# Tuning a minibinder against a universal stress protein

The target is a universal stress protein from Pelotomaculum sp. PtaB.Bin104, or possibly one domain of it: MYDKILVAFDNGNQSQKALDNAIKLARSLKSKISIVTSFNISDYTLSFGEVAVRKEIEDQTRSHIEEILKSAAEKVAQEGIEVNTEILYGTPGEAIAQYAKDKNVNLIVIGSNNRNAIGRMFLGSVSNYVVHHAQRPVLVIRE

The starting design is a 75-residue minibinder: QSLINIKYIPPPVNVDELLEESDDYLIMDVDILIREDGEEVIKPSRLLVVDKRMFFEYEGEWHEIIPEEYEKLNQ

Folding the sequences together gives this model.
Amino acid sequence: MYDKILVAFDNGNQSQKALDNAIKLARSLKSKISIVTSFNISDYTLSFGEVAVRKEIEDQTRSHIEEILKSAAEKVAQEGIEVNTEILYGTPGEAIAQYAKDKNVNLIVIGSNNRNAIGRMFLGSVSNYVVHHAQRPVLVIRE
Amino acid sequence: QSLINIKYIPPPVNVDELLEESDDYLIMDVDILIREDGEEVIKPSRLLVVDKRMFFEYEGEWHEIIPEEYEKLNQ
């Protein structure tokens, strides 16, 4: 039923809470966890005009993302949960929704941008996109 | 708090008699995204996980989240 849980992770405070809650869920549901981080090269090159600078920024960012995913996967594995990681390319919300479909993910767990909407719960652009376009249940972690 | 995008509903077990911490189930506070009177609204709720099944609380009743049926509802 819930064999595979997807966690969108960027090492921010909300994505750490998303991972912690996904671990609780996976223990109760007896699920595997996939941890993904999105990487959109366009976001890093739109403010610059030089190709050489773009390549070096990309390489450093990829290495940093790989370290983040390794650390997150170790945390999951310490709980006895089967885990894999993946770097997703392209627009984050689209990439997450497509990955969940392609891999038959049963539940998506994602953090919000934690912006306070003055007594209203507010979704960031990525979580809003995933909630409305993913064909899988989505759990958004706010706290 | 968390947000769930789910439309499916059946009543669950009697949650009033469940302990918050147990080896047999998980209860956690969440937020749900629902459609009321043509508007999308985020409301506080609780998530219950029991027997590998997942439920959320809405209007005093528990509703099951079934991933396979979620696809059917959004087609």
């Amino acid at each position: 039923m819930y064999d595979k849980i997807l966690v969108a992770f960027d090492n921010g405070n909300q994505s750490q809470k998303a991972l912690d809650n996904a671990i609780k869920l996976a223990r109760s549901l007896k699920s595997k966890i996939s941890i993904v981080t999105s990487f959109n090269i366009s976001d890093y090159t739109l403010s610059f005009g030089e190709v050489a600078v773009r390549k070096e920024i990309e390489d450093q960012t990829r290495s940093h993302i790989e370290e983040i995913l390794k650390s997150a996967a170790e945390k999951v594995a310490q709980e006895g949960i089967e885990v894999n990681t993946e770097i997703l390319y392209g627009t984050p919300g689209e990439a997450i929704a497509q990955y969940a479909k392609d891999k038959n993910v049963n539940l998506i767990v994602i953090g919000s941008n934690n912006r306070n909407a003055i007594g209203r719960m507010f979704l960031g652009s990525v979580s809003n996109y995933v909630v409305h376009h993913a064909q899988r249940p989505v759990l958004v972690i706010r706290e | 708090q968390s947000l769930i995008n789910i439309k499916y509903i059946p009543p669950p077990v009697n949650v009033d008699e469940l302990l918050e911490e147990s080896d047999d189930y998980l209860i956690m506070d969440v937020d749900i995204l629902i459609r009321e009177d043509g508007e999308e609204v985020i409301k506080p709720s609780r998530l219950l996980v029991v027997d590998k099944r997942m439920f959320f609380e809405y209007e005093g009743e528990w509703h099951e989240i079934i991933p396979e049926e979620y696809e059917k509802l959004n087609q």

The site combines a target helix carrying Lys24, Leu25, Ser28 and Leu29, the strand residues Leu107 and Leu139, and loops that contribute Tyr2, Gln135, Arg136 and Pro137. It offers a mix of oily surfaces and polar groups.

In the starting model, the binder's Leu26, Met28 and Val49 cover that helix, while its Met54 rests on target Tyr2 and Leu107. The binder's second helix lies against the target's loops. The structures and binding effects described here are all computed, and would need experiments to confirm them.

## Step 1: E68M

Is E68M best labelled beneficial, detrimental or neutral?

Prediction: Neutral. In the starting design, Glu68 on the binder's second helix only grazes target Met1. Methionine removes the negative charge and offers a flexible, oily side chain, but finds no lasting partner. Binder Pro67 also loses its packing against target Pro137, at no evident cost. Glutamate stays.

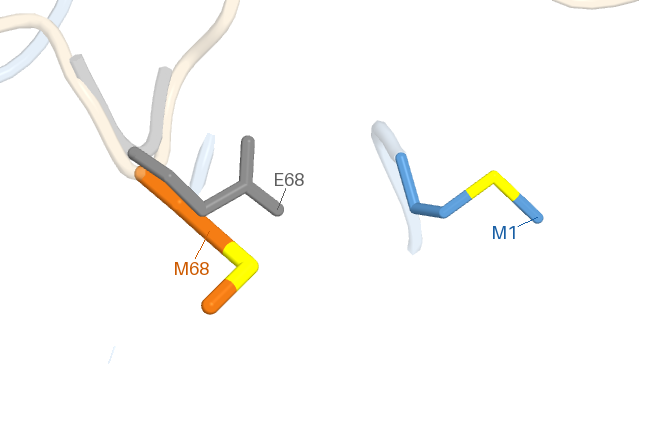
E68M beside target Met1, with the old side chain in gray, the new one in orange and the target in blue. Only one of the repeated predictions is pictured each time, with dashes for its possible hydrogen bonds; the text goes by what most predictions agree on, which may be fewer bonds.

## Step 2: I42V

How would you describe the impact of I42V on binding?

Prediction: Negligible, most likely. Ile42, on the binder's third strand, leans against target Met121. Valine keeps the branched shape that suits a strand but is one carbon smaller, and the contact disappears. That suggests the contact contributes little. The substitution is not kept.

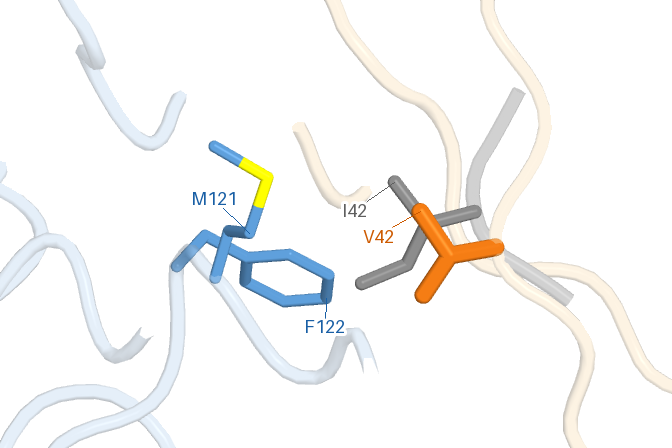
I42V with target Met121 and Phe122.

## Step 3: Q1W

How does Q1W stack up against the best design so far?

Prediction: Roughly level. Gln1, at the tip of the binder chain, has no stable contact with the target. Tryptophan brings a large aromatic surface, yet it only brushes target Val131, probably burying too little of its ring to matter. Glutamine remains.

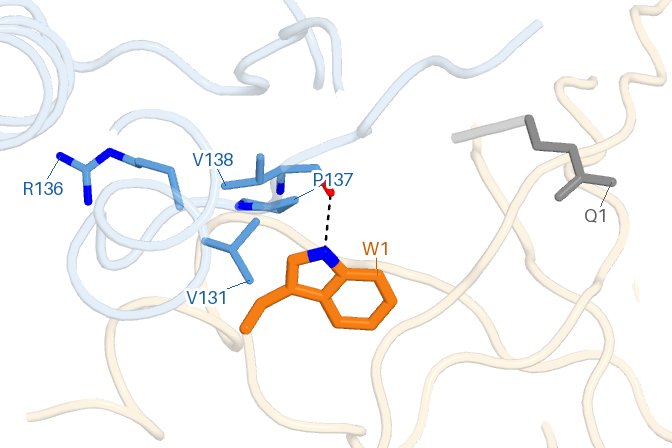
Q1W with target Val131, Arg136, Pro137 and Val138, the old binder overlaid on the new pose.

## Step 4: L3M

Should I worry that L3M might wreck binding?

Prediction: No, it seems to leave binding alone. Leu3, on the binder's first strand, makes glancing contact with target Val131 and Val138. Methionine is similarly oily but more flexible, and settles against neither. There is apparently little to lose here, and the design keeps leucine.

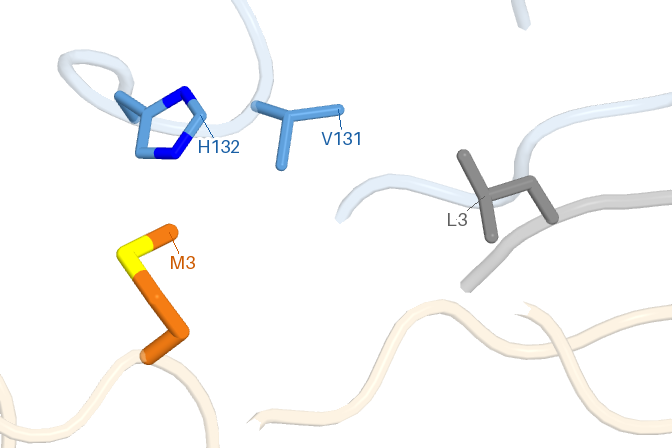
L3M with target Val131 and His132, the old binder overlaid on the new pose.

## Step 5: I42L

Which label fits I42L: beneficial, detrimental or neutral?

Prediction: Neutral. Leucine matches isoleucine in size but branches farther from the backbone. Like valine, it gives up the contact between binder position 42 and target Met121 without a clear penalty, strengthening the inference that this contact is dispensable. Ile42 stays.

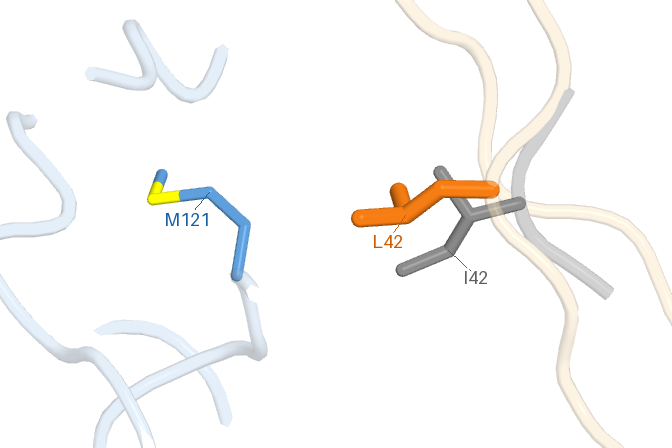
I42L with target Met121.

## Step 6: L3F

What impact does L3F have on binding?

Prediction: Probably very little. An aromatic ring replaces the binder leucine that skims target Val131 and Val138. The variant cannot be placed reliably on the target, so its contacts cannot explain the level result. The starting design remains the best so far.

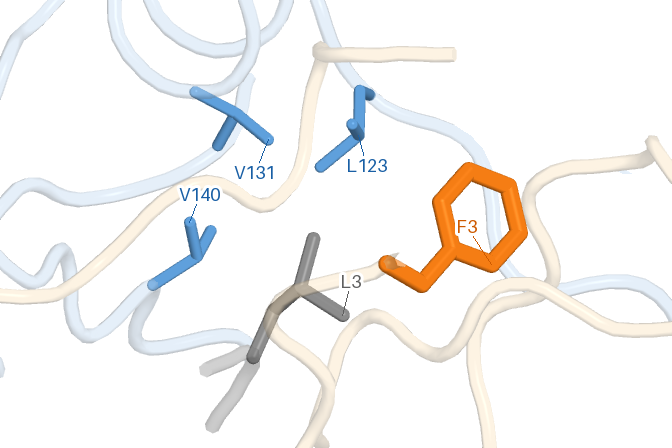
L3F overlaid on the earlier design's pose, with target Leu123, Val131 and Val140.

## Step 7: E71A

How does E71A compare with the best design so far on binding?

Prediction: Ahead of it. Glu71, on the binder's second helix, lies against target Arg136 and forms a salt bridge with it. Alanine gives up that bridge and only lightly touches target Gln135 and Arg136. Meanwhile, binder Asn74 gains a backbone hydrogen bond to target Gln135.

An exposed salt bridge is often worth less than it looks, because both charges already interact well with water. Alanine also favors helices, and its small size may let this end of the binder settle against the target loop. E71A is carried forward.

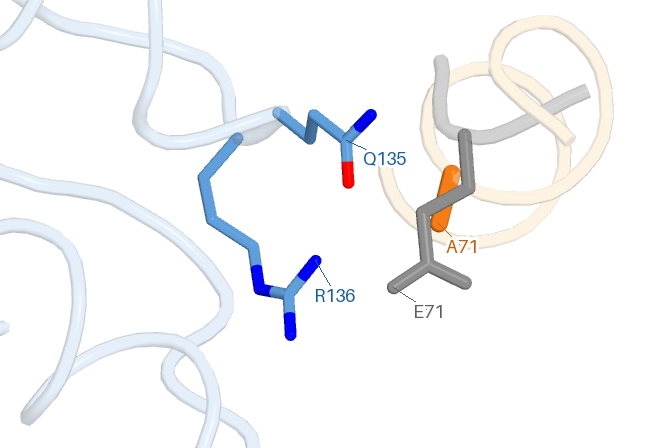
E71A with target Gln135 and Arg136.

## Step 8: S2P

Is there reason to fear that S2P spoils binding?

Prediction: No, binding looks about the same. Neither serine nor proline at binder position 2 holds a contact with the target. Proline restricts the backbone, which this loop near the chain's end appears to tolerate without benefiting. Serine is retained.

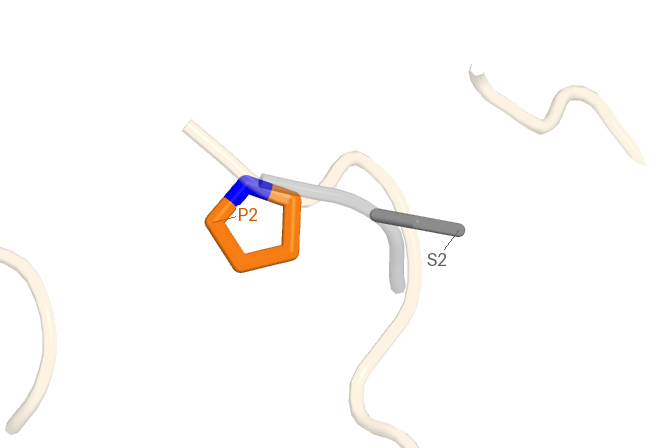
S2P, with no target residue close enough to be drawn.

## Step 9: D23E

Would you call D23E beneficial, detrimental or neutral?

Prediction: Neutral. The substitution lengthens a binder loop side chain by one carbon and keeps its negative charge. Neither version engages the target. Elsewhere, binder Leu33 settles against target Val131, but this brings no clear gain, and Asp23 stays.

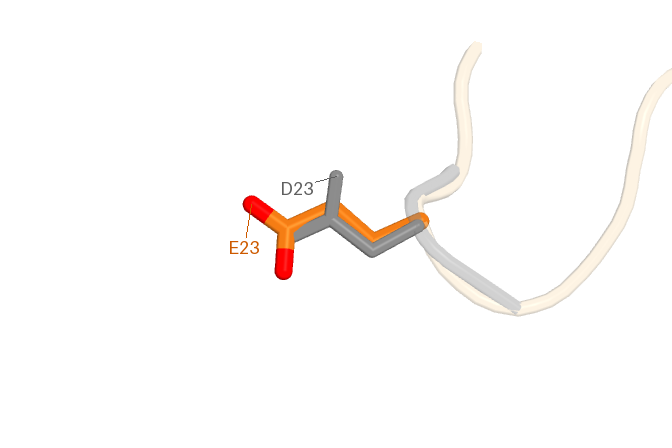
D23E, with no target residue near enough to show.

## Step 10: R53M

How would you sum up the effect of R53M on binding?

Prediction: Negative, most likely. Arg53, on the binder's fourth strand, only just reaches target Leu29, and the methionine variant has no dependable modelled position. So faint a contact does not explain the loss. Arginine's charge might instead support the binder's own structure. The substitution is dropped.

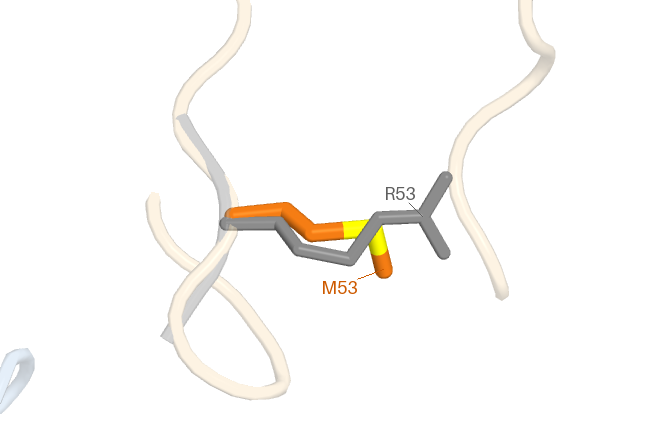
R53M, with no target residue within drawing range.

## Step 11: L33K

Where does L33K stand against the best design so far?

Prediction: Behind it. Leu33, on the binder's second strand, lightly touches target Val131. Lysine would put a charge near that oily side chain, where shedding water could be costly. This is only a possibility, since the variant's placement is uncertain. Leucine stays.

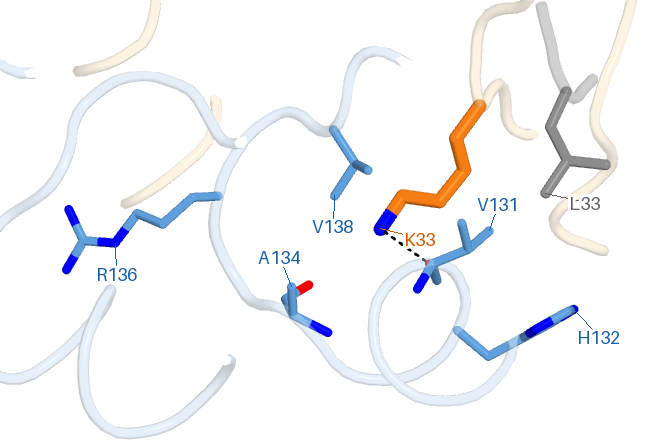
L33K with target Val131, His132, Ala134, Arg136 and Val138.

## Step 12: Y70F

Should I be concerned about Y70F hurting binding?

Prediction: No, it appears to make little difference. Tyr70, on the binder's second helix, rests against target Gln135, Arg136 and Pro137. Phenylalanine lacks the hydroxyl group and loses the Gln135 contact while keeping the others. The ring therefore seems to do the useful packing. With no gain from the swap, tyrosine remains.

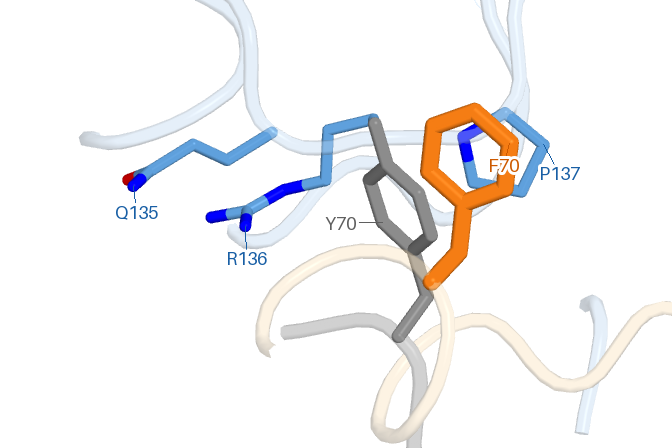
Y70F with target Gln135, Arg136 and Pro137.

## Step 13: E68Y

Does E68Y count as beneficial, detrimental or neutral?

Prediction: Detrimental. In the best design so far, which carries E71A, binder Glu68 forms a hydrogen bond to the backbone of target Met1. Tyrosine is bulkier and uncharged, and may be unable to reproduce that bond, though no trustworthy pose shows what it does. The bond is absent from the starting design, which could explain why E68M is tolerated there. Glu68 is kept.

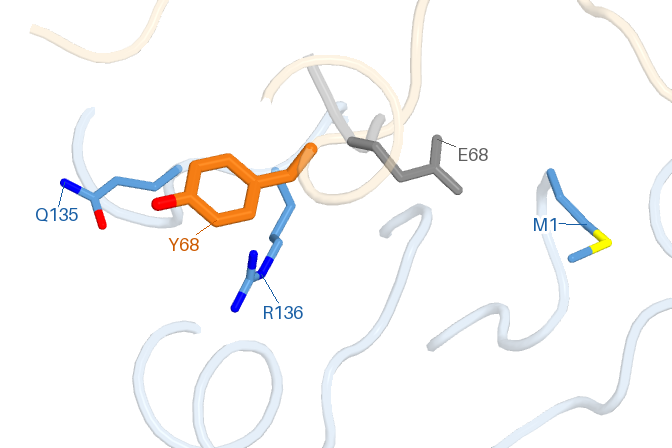
E68Y with target Met1, Gln135 and Arg136.

## Step 14: P67M

What sort of effect does P67M have on binding?

Prediction: Probably a negative one. Pro67, in the binder's second helix, nestles against target Tyr2, Asn106 and Pro137. Its compact ring supplies a packing surface while fixing the backbone. A long, flexible methionine plausibly sacrifices both, although its own contacts are unresolved. Proline stays.

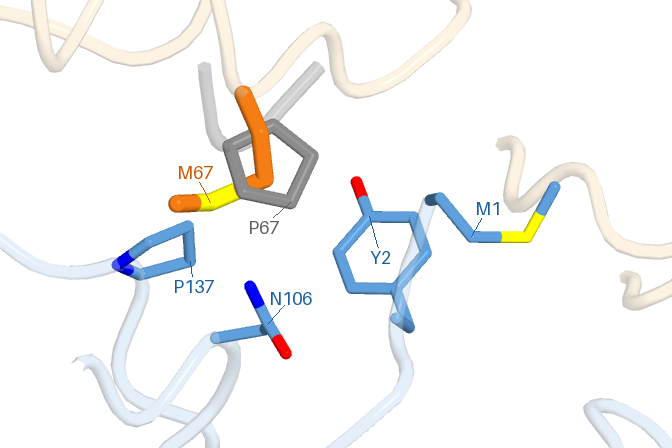
P67M with target Met1, Tyr2, Asn106 and Pro137.

## Step 15: E68K

How does E68K measure up to the best design so far?

Prediction: It falls behind. Lysine reverses the charge at binder position 68 and cannot accept a hydrogen bond from the backbone of target Met1 as glutamate can. Losing that bond is a reasonable explanation, but the variant's pose is too uncertain to confirm it. E68K is set aside.

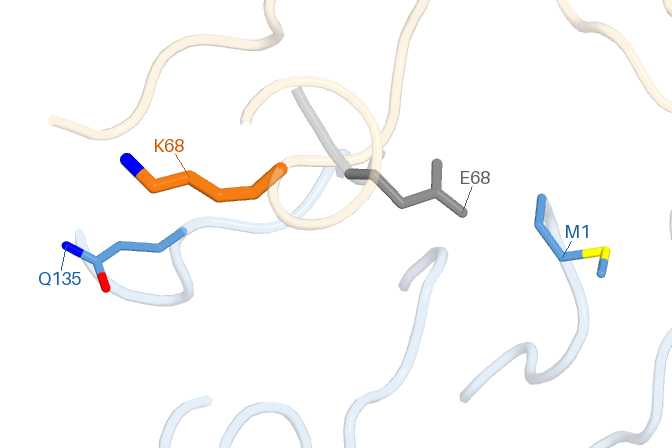
E68K overlaid on the earlier design's pose, with target Met1 and Gln135.

## Step 16: L33V

I'm worried L33V might damage binding. Should I be?

Prediction: Yes, binding is expected to worsen. Valine is oily like binder Leu33 but has less reach toward target Val131, and no clear bound arrangement emerges. Since lysine and valine both do worse, charge cannot be the whole story. Leucine's shape may matter, either at the interface or within the binder's fold, and it is retained.

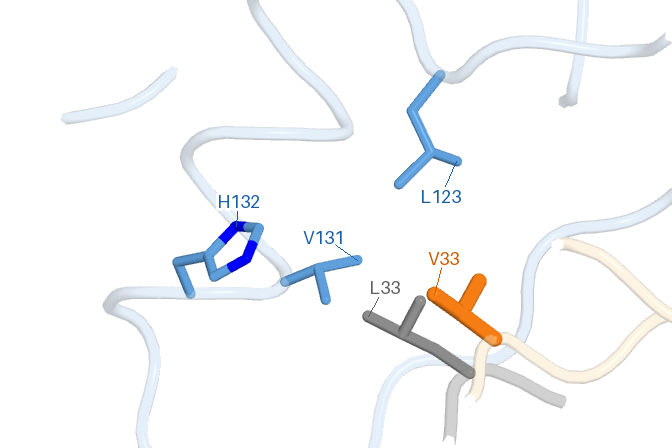
L33V with target Leu123, Val131 and His132.

## Step 17: P67F

Beneficial, detrimental or neutral: which describes P67F?

Prediction: Detrimental. Phenylalanine offers more oily surface than binder Pro67 presents to target Tyr2, Asn106 and Pro137, but the variant finds no convincing fit. Together with P67M, this suggests that compactness and rigidity count for more here than added hydrophobic bulk. Pro67 remains.

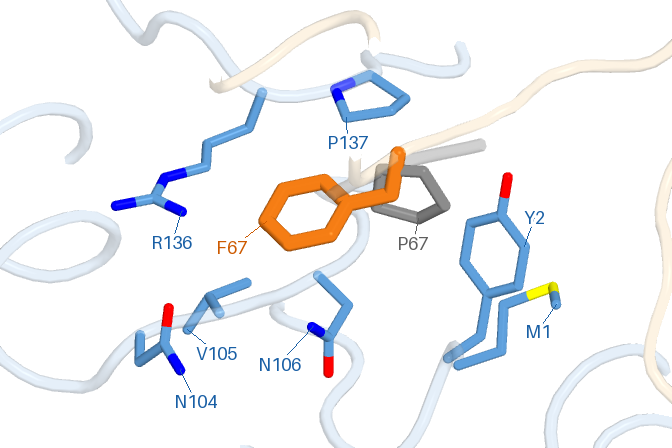
P67F with nearby target residues, including Tyr2, Asn106 and Pro137.

## Step 18: E68Q

How would you characterize the impact of E68Q on binding?

Prediction: Most likely negative. Glutamine is nearly the same shape as binder Glu68 but has no charge, and the variant's position on the target is unclear. Tyrosine, lysine and glutamine all fall short in the E71A design, which points to a preference for a carboxylate at the backbone of target Met1. Glutamate stays.

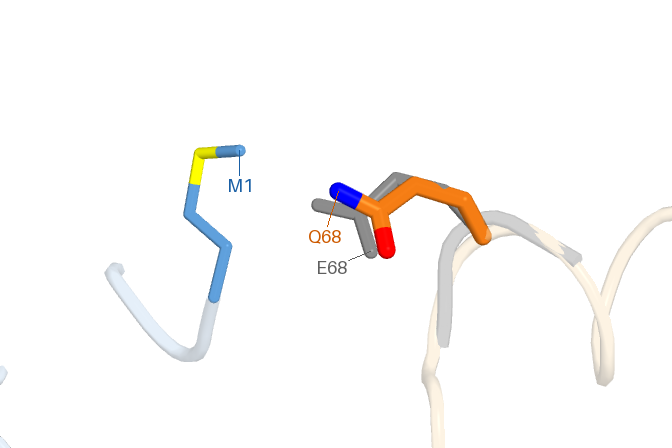
E68Q with target Met1.

## Step 19: L26F

How does L26F fare against the best design so far?

Prediction: Far ahead of it. Leu26, on the binder's second strand, sits against target Lys24, Leu25 and Ser28. Phenylalanine touches the same residues, but its broad, flat ring may cover this helix surface better, including the oily stem of the lysine.

The binder also shifts its pose. Its Leu3 gains a backbone-to-backbone hydrogen bond with target Val140 and packs against target Arg142, while its Asn5 gains a hydrogen bond to the backbone of target Arg136. In exchange, binder Met28 leaves target Asn21 and Leu25, and binder Val30 leaves target Leu139. The large predicted gain may owe as much to this rearrangement as to the ring itself. L26F is carried forward.

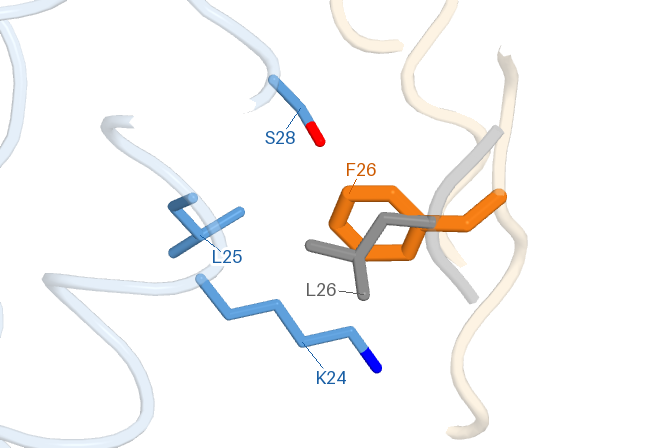
L26F with target Lys24, Leu25 and Ser28.

## The final design

The best design overall combines E71A with L26F, and is predicted to bind far better than the starting design, with a confidently modelled interface.

Its sequence is: QSLINIKYIPPPVNVDELLEESDDYFIMDVDILIREDGEEVIKPSRLLVVDKRMFFEYEGEWHEIIPEEYAKLNQ

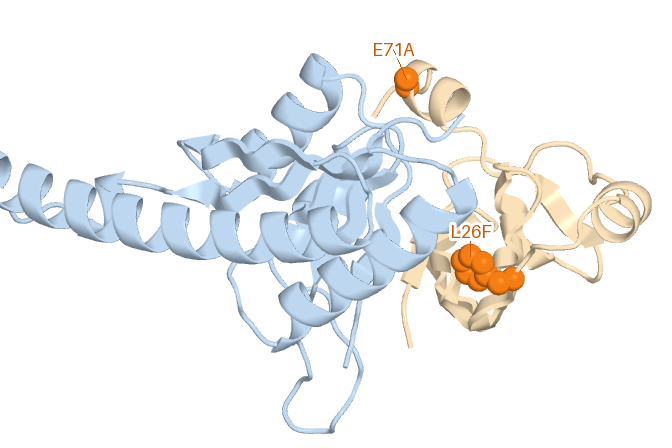
The final complex, with the target in pale blue, the binder in pale orange and the side chains changed by L26F and E71A as orange spheres.

## What this target wants from a binder

The predictions favor hydrophobic cover for the target helix running through Lys24 to Leu29, with an aromatic ring at binder position 26 and Val49 against target Leu29. In the favored pose, binder Leu3 and Asn5 also pair their backbones with target Val140 and Val138. Further modelled contacts, untested by substitution, join binder Met54 to target Tyr2 and Leu107, binder Glu40 to target His132, and binder Asp31 to target Arg142.

On the binder's second helix, the predictions favor a compact proline at 67, glutamate at 68 to meet the backbone of target Met1, and either tyrosine or phenylalanine at 70. At 71, a small alanine does better than glutamate, despite the lost salt bridge.

They argue against larger side chains at binder position 67, removing the charge at 68 once Ala71 is present, lysine or valine in place of Leu33, and methionine in place of Arg53. The substitutions tried at binder positions 1, 2, 3, 23 and 42 make little difference, but all precede the shift in pose. Binder Gln1 and Leu3 engage the target in the final model, so their earlier tolerance may no longer hold.